Student: The target is an LppP/LprE lipoprotein from Corynebacterium humireducens, possibly just one domain, and the binder is a nanobody.

Target sequence: MRRLLPALALPLLLVACADAEHCGVDTEAAAIHDNIHRVPPPTLEGEGWEYYGHSDYDPCADLSYAVVFVTGSTHAQKQNQIMLFHRGEYLGVGLLAPQVYRHWEGDGQEVHVRLIDYEAMEADGAPNAAAANYEVDLTFRWNGERVEPVGRIPNLGHAE

Starting nanobody: QVQLVESGGGLVQAGGSLRLSCAASGYTFSIYYMGWFRQAPGKEREGVAAMILRDGTTLYADSVKGRFTISRDKGKNTVYLQMDSLKPEDTATYYCAAKIANEGDYLRLQWGQGTQVTVSS

Folding the sequences together gives this model.
Amino acid sequence: MRRLLPALALPLLLVACADAEHCGVDTEAAAIHDNIHRVPPPTLEGEGWEYYGHSDYDPCADLSYAVVFVTGSTHAQKQNQIMLFHRGEYLGVGLLAPQVYRHWEGDGQEVHVRLIDYEAMEADGAPNAAAANYEVDLTFRWNGERVEPVGRIPNLGHAE
Amino acid sequence: QVQLVESGGGLVQAGGSLRLSCAASGYTFSIYYMGWFRQAPGKEREGVAAMILRDGTTLYADSVKGRFTISRDKGKNTVYLQMDSLKPEDTATYYCAAKIANEGDYLRLQWGQGTQVTVSS
């Protein structure tokens, strides 16, 4: 059974509601696999993204995420990206440039992440082995119209 | 190491325009991403505009959307920042930055020396 928005208000949306999907977290959702090719590429040519099941995707959530990781990387720190979804629609990535996200957690409205701040590492002259000391918090929030980042955006990340 | 050289800064009246350029040189390494940051005295450095060079994807800070345009020379590692409708609040040192596509430094940033933009009221 497909969960629809309140039945009284649906004539304008009828075509859009033909899906068979249900509310609830679905880490195997087609929406993740169908949109991974739209994620801007990893930093090295010839690399791509791979999905390993890290997600709280929910077609009824105002904001949910899926994490994808670079394939074939030999780096000690594996770059990744956060895909964002609004009620089943792919919105794009959290930050344009790939990052090393170390933590991700969603509540259906916000996605809280922690990532390595390479700007701060550069300022201190820190080696890559010290990266765990340079984690910073960032939140992606659905504001009713678009995704709004809350907090400082590190690493030339630029939110869309 | 990639070297970044900015040019085009200067003094301009409010409402005026400037065009900054940033040329990358040095190595055979690919550049993934070039962008512009700015820092006014007493403020944190903030991102202004950026481009993924391979596909031309662009992004802008909300404060400059509609006024600033990032562009590039086709086939070159040179980006430009066209700054129109300048305001005194745009006064800052503008830095070019690049994210290099190489395994040893793939998430590290390379910075230019900066160029001063001063917008008088």

Where is the site?

Tutor: It is mostly target loops, including Pro41 to Glu45, Thr74 to Gln79 and Asn155 to Glu160, plus a helix around Tyr118. Numbering is sequential along each chain. All structures and binding changes here are computed, and none is confirmed by measurement. Each variant is built on the reference, the best design so far.

Student: In the binder's CDR3, Gly104 grazes target Asn128. Is glycine 104 to arginine a gain-of-affinity substitution?

Tutor: Yes, predicted affinity improves, making this the reference. Arginine also just grazes Asn128, so contacts don't explain the gain.

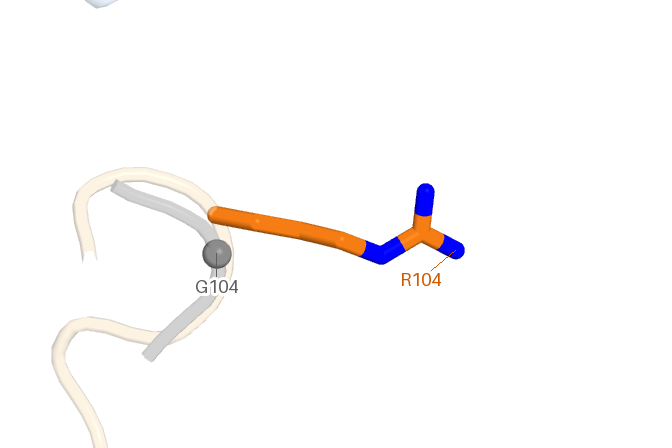
Glycine 104 to arginine, with no target residue near enough to draw; close-ups show old side chains gray, new ones orange and target residues blue. In every panel, a dashed line is a polar contact in that particular model; the text counts only contacts that most of the models share.

Student: CDR1's Tyr32 hydrogen-bonds to the target's Pro41 backbone and lies against Pro42, Thr43, Ala97 and Pro98. CDR2's Leu59 contacts target Leu96, His158 and Glu160. Is binding better after tyrosine 32 to phenylalanine with leucine 59 to isoleucine, or not?

Tutor: It's predicted to be worse. Ile59 keeps those partners, but Phe32 retains only Thr43 and Pro98. The missing hydroxyl may be responsible.

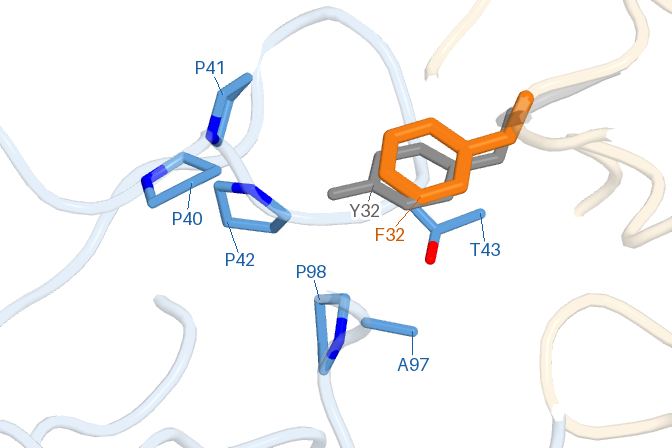
Tyrosine 32 to phenylalanine, beside target Pro41, Thr43 and Pro98.

Student: Binder Asn102 brushes target Leu44. Does asparagine 102 to tryptophan, with tyrosine 32 to histidine, make a poorer binder?

Tutor: Yes, far poorer in the prediction. No reliable pose emerges, so contacts offer no explanation.

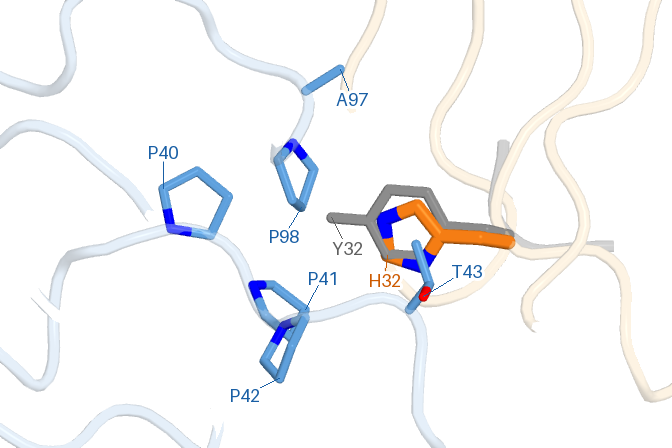
Tyrosine 32 to histidine, near target Pro41 and Pro98.

Student: Binder Ala98 skims target Leu156. Does alanine 98 to tyrosine, with tyrosine 32 to phenylalanine, gain affinity?

Tutor: No, computed affinity falls, and the pose is uncertain. Either crowding at 98 or the lost hydroxyl could contribute.

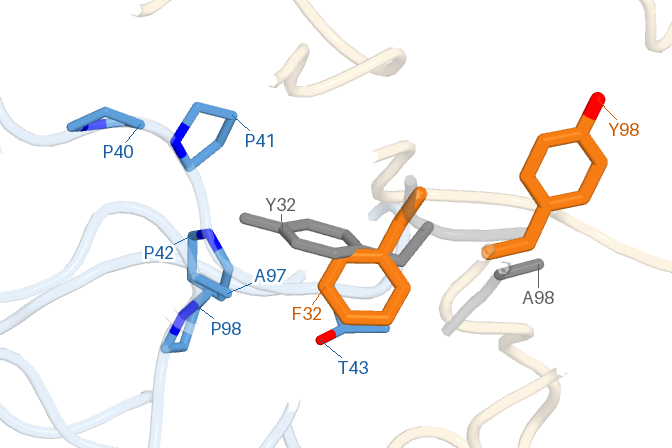
Tyrosine 32 to phenylalanine and alanine 98 to tyrosine, with target Pro41 to Thr43.

Student: Binder Glu103 lightly touches target Leu44, Thr74 and His75, while Leu107 rests on target Tyr118 and Met121. Is binding better after glutamate 103 to leucine and leucine 107 to tyrosine?

Tutor: It's predicted to be much worse. Without a dependable pose, neither substitution can be singled out.

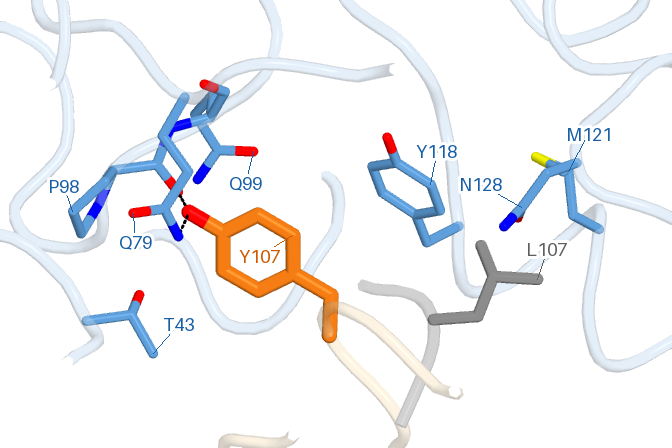
Leucine 107 to tyrosine, near target Tyr118 and Met121.

Student: Binder Thr57 grazes target Leu96. Does threonine 57 to arginine make a poorer binder alongside asparagine 102 to arginine, glutamate 103 to serine and leucine 107 to phenylalanine?

Tutor: Yes, a poorer one as modelled. Arg57 reaches target Arg38 and Pro40, but Arg102 finds no steady partner, Ser103 touches little and Phe107 keeps only Tyr118. Binder Tyr106 also loses target Gln79, so the new contacts apparently don't compensate.

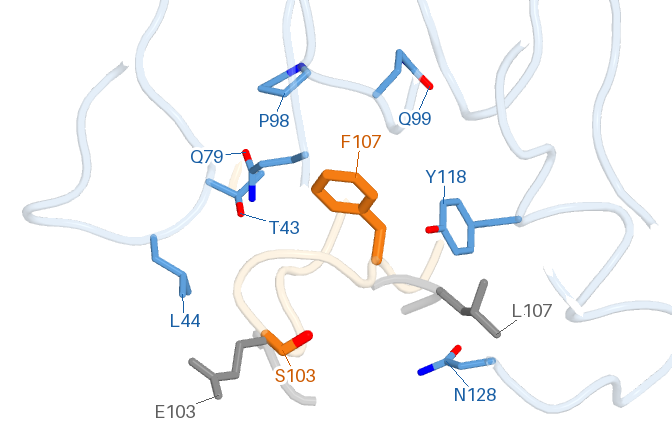
Leucine 107 to phenylalanine and glutamate 103 to serine, near target Leu44 and Tyr118.

Student: Binder Tyr106 contacts target His75, Gln79, Val100 and Tyr118, and hydrogen-bonds to the Gln77 backbone. Does tyrosine 106 to methionine, with alanine 98 to proline, gain affinity?

Tutor: No, predicted affinity drops sharply, with no trustworthy pose. Proline might distort the base of CDR3, though its effect isn't isolated.

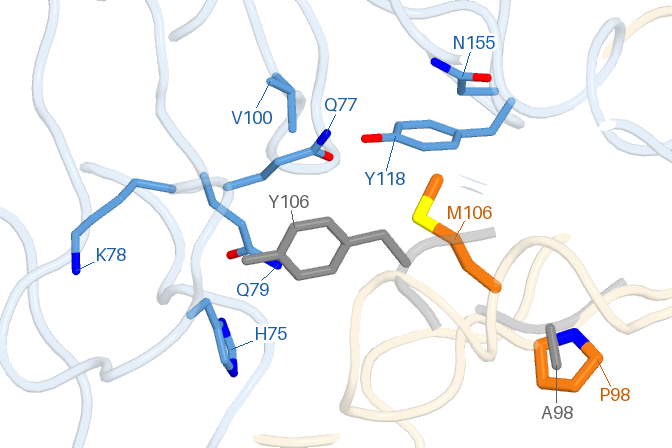
Tyrosine 106 to methionine and alanine 98 to proline, laid onto the reference pose near target His75 and Gln79.

Student: Binder Tyr33 contacts target Ala97 and Leu156, hydrogen-bonding to the latter's backbone. Binder Leu109 meets target Glu119, Asn155 and Leu156. Is binding better after tyrosine 33 to leucine and leucine 109 to phenylalanine?

Tutor: Far better, by prediction, and this becomes the reference. The pose shifts: Leu33 keeps Leu156, Phe109 sits against Tyr118, Asn155 and Leu156, and binder Trp111 gains target Glu119 and Ala123. Better hydrophobic packing may outweigh the lost hydrogen bonds, including binder Tyr32's to Pro41.

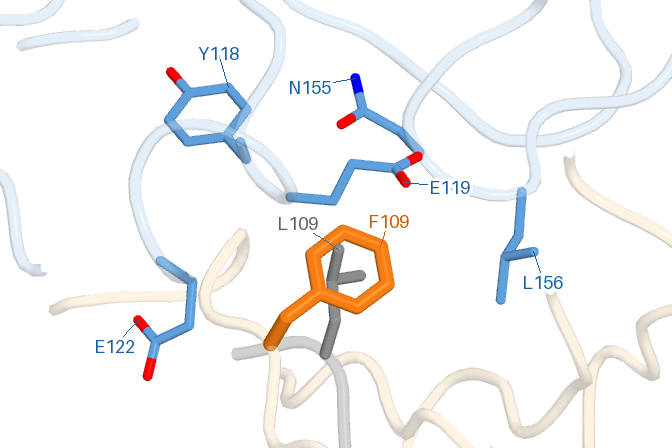
Leucine 109 to phenylalanine, among target Tyr118, Asn155 and Leu156.

Student: Now binder Lys99 hydrogen-bonds to the target's Pro98 backbone, Arg104 skims target His75, and Leu107 contacts target Val100 and Tyr118. Do leucine 33 to tyrosine, lysine 99 to glycine, arginine 104 to glycine and leucine 107 to phenylalanine together make a poorer binder?

Tutor: Yes, the prediction is poorer. Tyr33 regains Ala97, but neither glycine holds a steady contact and Phe107 lacks Val100. Two glycines may also loosen the loop.

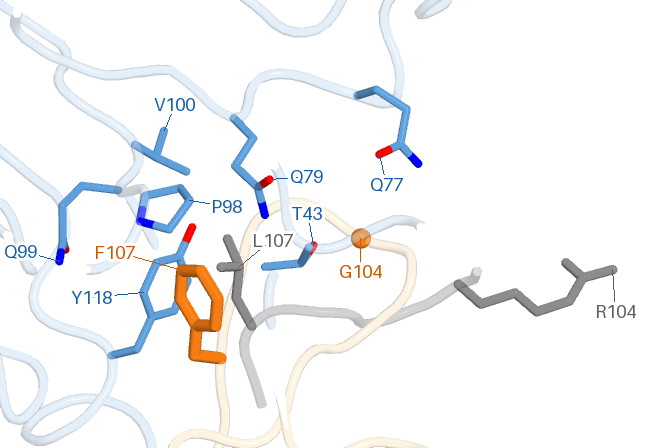
Leucine 107 to phenylalanine and arginine 104 to glycine, near target Val100 and Tyr118.

Student: Binder Glu103's backbone bonds to target His75, Asp105 grazes target Asn128, and Tyr106 bonds to the target's Gln77 and Gln79 backbones. Is affinity gained with lysine 99 to arginine, glutamate 103 to aspartate, aspartate 105 to serine and tyrosine 106 to phenylalanine?

Tutor: Yes, computed affinity improves, giving a new reference. Arg99 lies against target Asn155 and bonds to its backbone, while Phe106 contacts His75, Gln77 and Asn128. Asp103 and Ser105 touch little, so 99 and 106 seem likelier contributors.

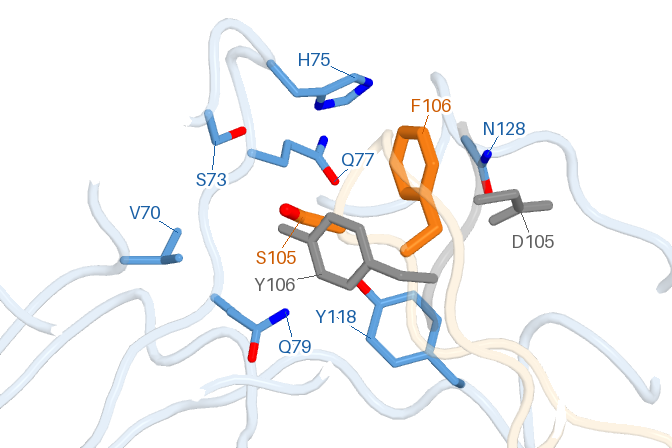
Tyrosine 106 to phenylalanine and aspartate 105 to serine, near target His75, Gln77 and Asn128.

Student: Binder Leu107 now meets target Thr43, Gln99 and Tyr118, and Asn102 still brushes target Leu44. Is binding better after asparagine 102 to lysine and leucine 107 to isoleucine?

Tutor: Not better; it's predicted to be about unchanged, so the reference stays. Lys102 remains peripheral, and Ile107 trades Thr43 for Val100, plausibly an even exchange.

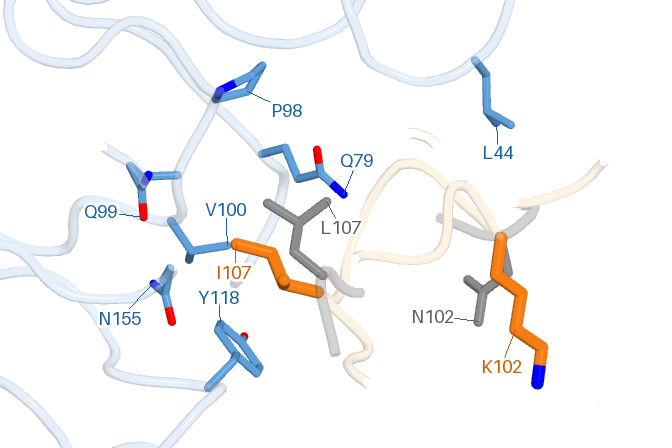
Leucine 107 to isoleucine and asparagine 102 to lysine, near target Leu44 and Tyr118.

Student: Binder Ser105 skims target Gln77 and Gln79. Is the serine 105 to aspartate variant a poorer binder?

Tutor: No, it's modelled as roughly equivalent. Aspartate has no steady partner, suggesting serine contributed little to the earlier gain.

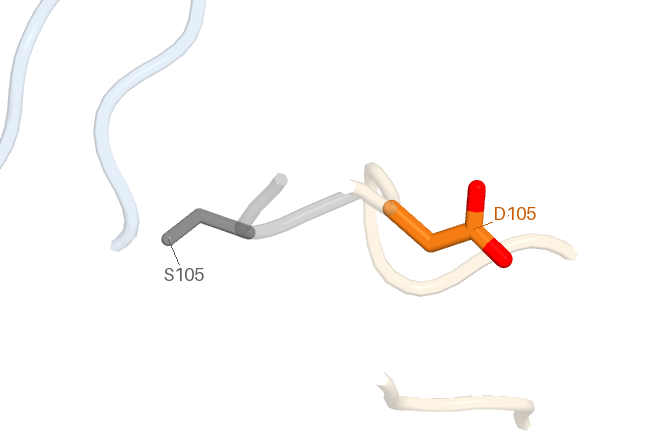
Serine 105 to aspartate, with the reference laid onto the new pose and no target residue near enough to draw.

Student: Is serine 105 to tryptophan a gain-of-affinity substitution?

Tutor: No, predicted affinity stays about level. Even this large ring only grazes target His75 and Asn128, so the position probably faces mostly solvent. Serine stays.

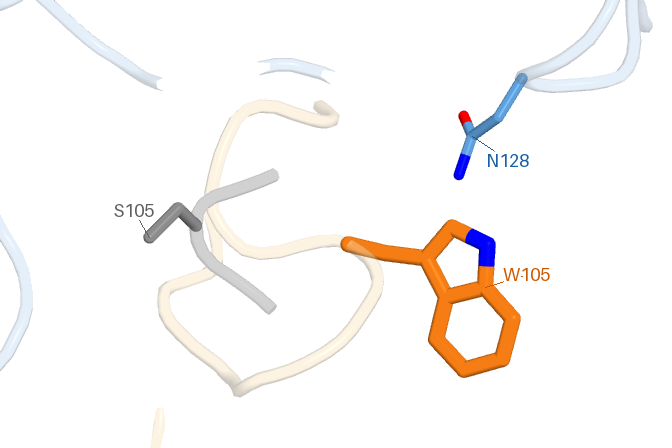
Serine 105 to tryptophan, with the reference laid onto the new pose, near target Asn128.

Student: Binder Arg54 bonds to the target's Pro42 and Thr43 backbones, and Phe109 contacts target Tyr118, Glu119, Glu122, Asn155 and Leu156. Is binding better after arginine 54 to tyrosine and phenylalanine 109 to histidine?

Tutor: It's predicted to be far worse, and no convincing pose forms. Losing arginine's hydrogen-bond donors or putting a polar ring against Leu156 could each hurt.

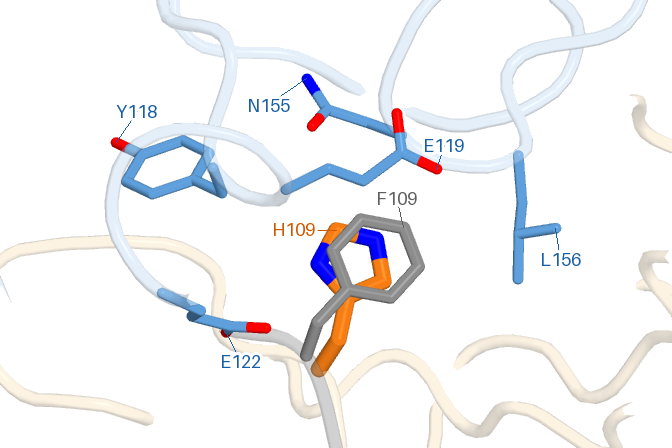
Phenylalanine 109 to histidine, beside target Tyr118 and Leu156.

Student: Binder Phe106 lies on target His75, Gln77 and Asn128, next to binder Leu107. Do phenylalanine 106 to glutamate and leucine 107 to phenylalanine make a poorer binder?

Tutor: No, a better one by prediction, and it becomes the reference. Glu106 keeps only Asn128, while Phe107 takes over His75 and Gln77, contacts Gln79 and Tyr118, and bonds through its backbone to Asn128. Earlier Phe107 variants that fared worse had Tyr106, so perhaps this patch suits just one ring.

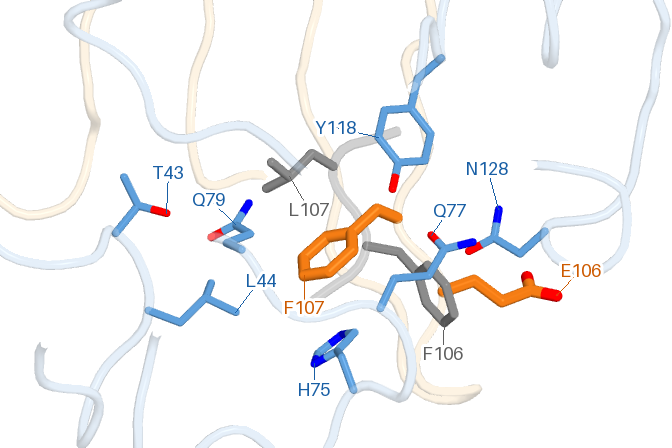
Leucine 107 to phenylalanine and phenylalanine 106 to glutamate, among target His75, Gln77, Tyr118 and Asn128.

Student: Binder Leu59 rests on target Leu96 and His158. Does leucine 59 to arginine gain affinity?

Tutor: No, it reduces predicted affinity. Arginine keeps Leu96 and forms a salt bridge with target Glu160, but loses His158. An exposed ion pair probably doesn't repay the lost packing.

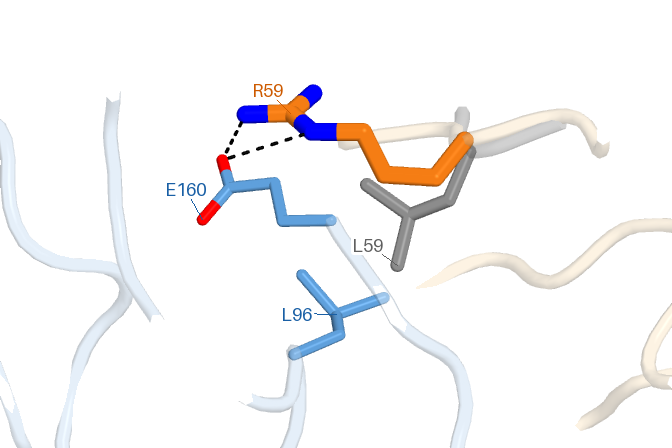
Leucine 59 to arginine, with the reference laid onto the new pose, near target Leu96 and Glu160.

Student: Binder Tyr32 now contacts target Thr43 and Leu44 and hydrogen-bonds to Gln79, while binder Gly35 grazes target Leu156. Is binding better after tyrosine 32 to glutamate and glycine 35 to lysine?

Tutor: It's computed to be far worse, with no reliable pose. Both put charge near nonpolar surface, which may be costly.

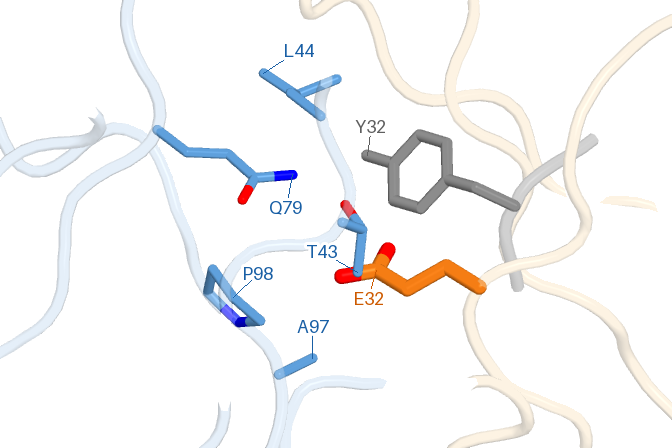
Tyrosine 32 to glutamate, near target Thr43, Leu44 and Gln79.

Student: Which design is best overall?

Tutor: The reference that introduced Glu106 and Phe107. It has a confidently modelled interface and is predicted to bind far better than the start.

Final sequence: QVQLVESGGGLVQAGGSLRLSCAASGYTFSIYLMGWFRQAPGKEREGVAAMILRDGTTLYADSVKGRFTISRDKGKNTVYLQMDSLKPEDTATYYCAARIANDRSEFRFQWGQGTQVTVSS

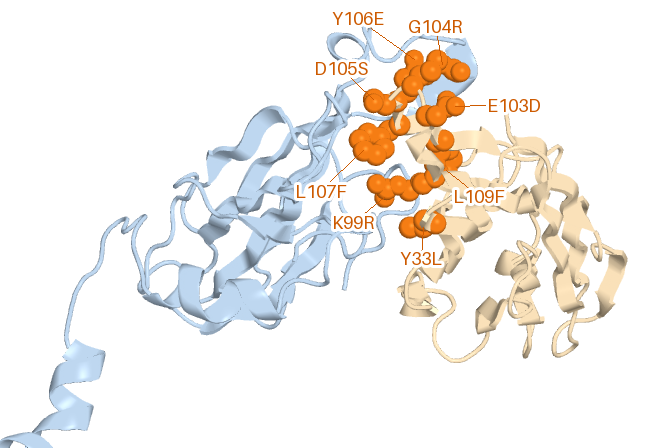
The final complex, with target pale blue, binder pale orange and side chains that differ from the start as orange spheres.

Student: What does this target want from a binder?

Tutor: The predictions favor hydrophobic packing around target Leu156 and Tyr118, from binder Leu33 and Phe109, and one aromatic ring at 106 or 107 against target His75 and Gln77. Binder Tyr32 and Leu59 suit the target's Thr43 and Leu96 patches. Arginines at 54 and 99 supply hydrogen bonds to target backbone, and Arg104 is favored without a clear contact. Position 105 is tolerant.

They disfavor arginine at 59 and every combination tried that replaces Tyr32, alters Ala98 or puts histidine at 109, though those combinations leave individual blame uncertain.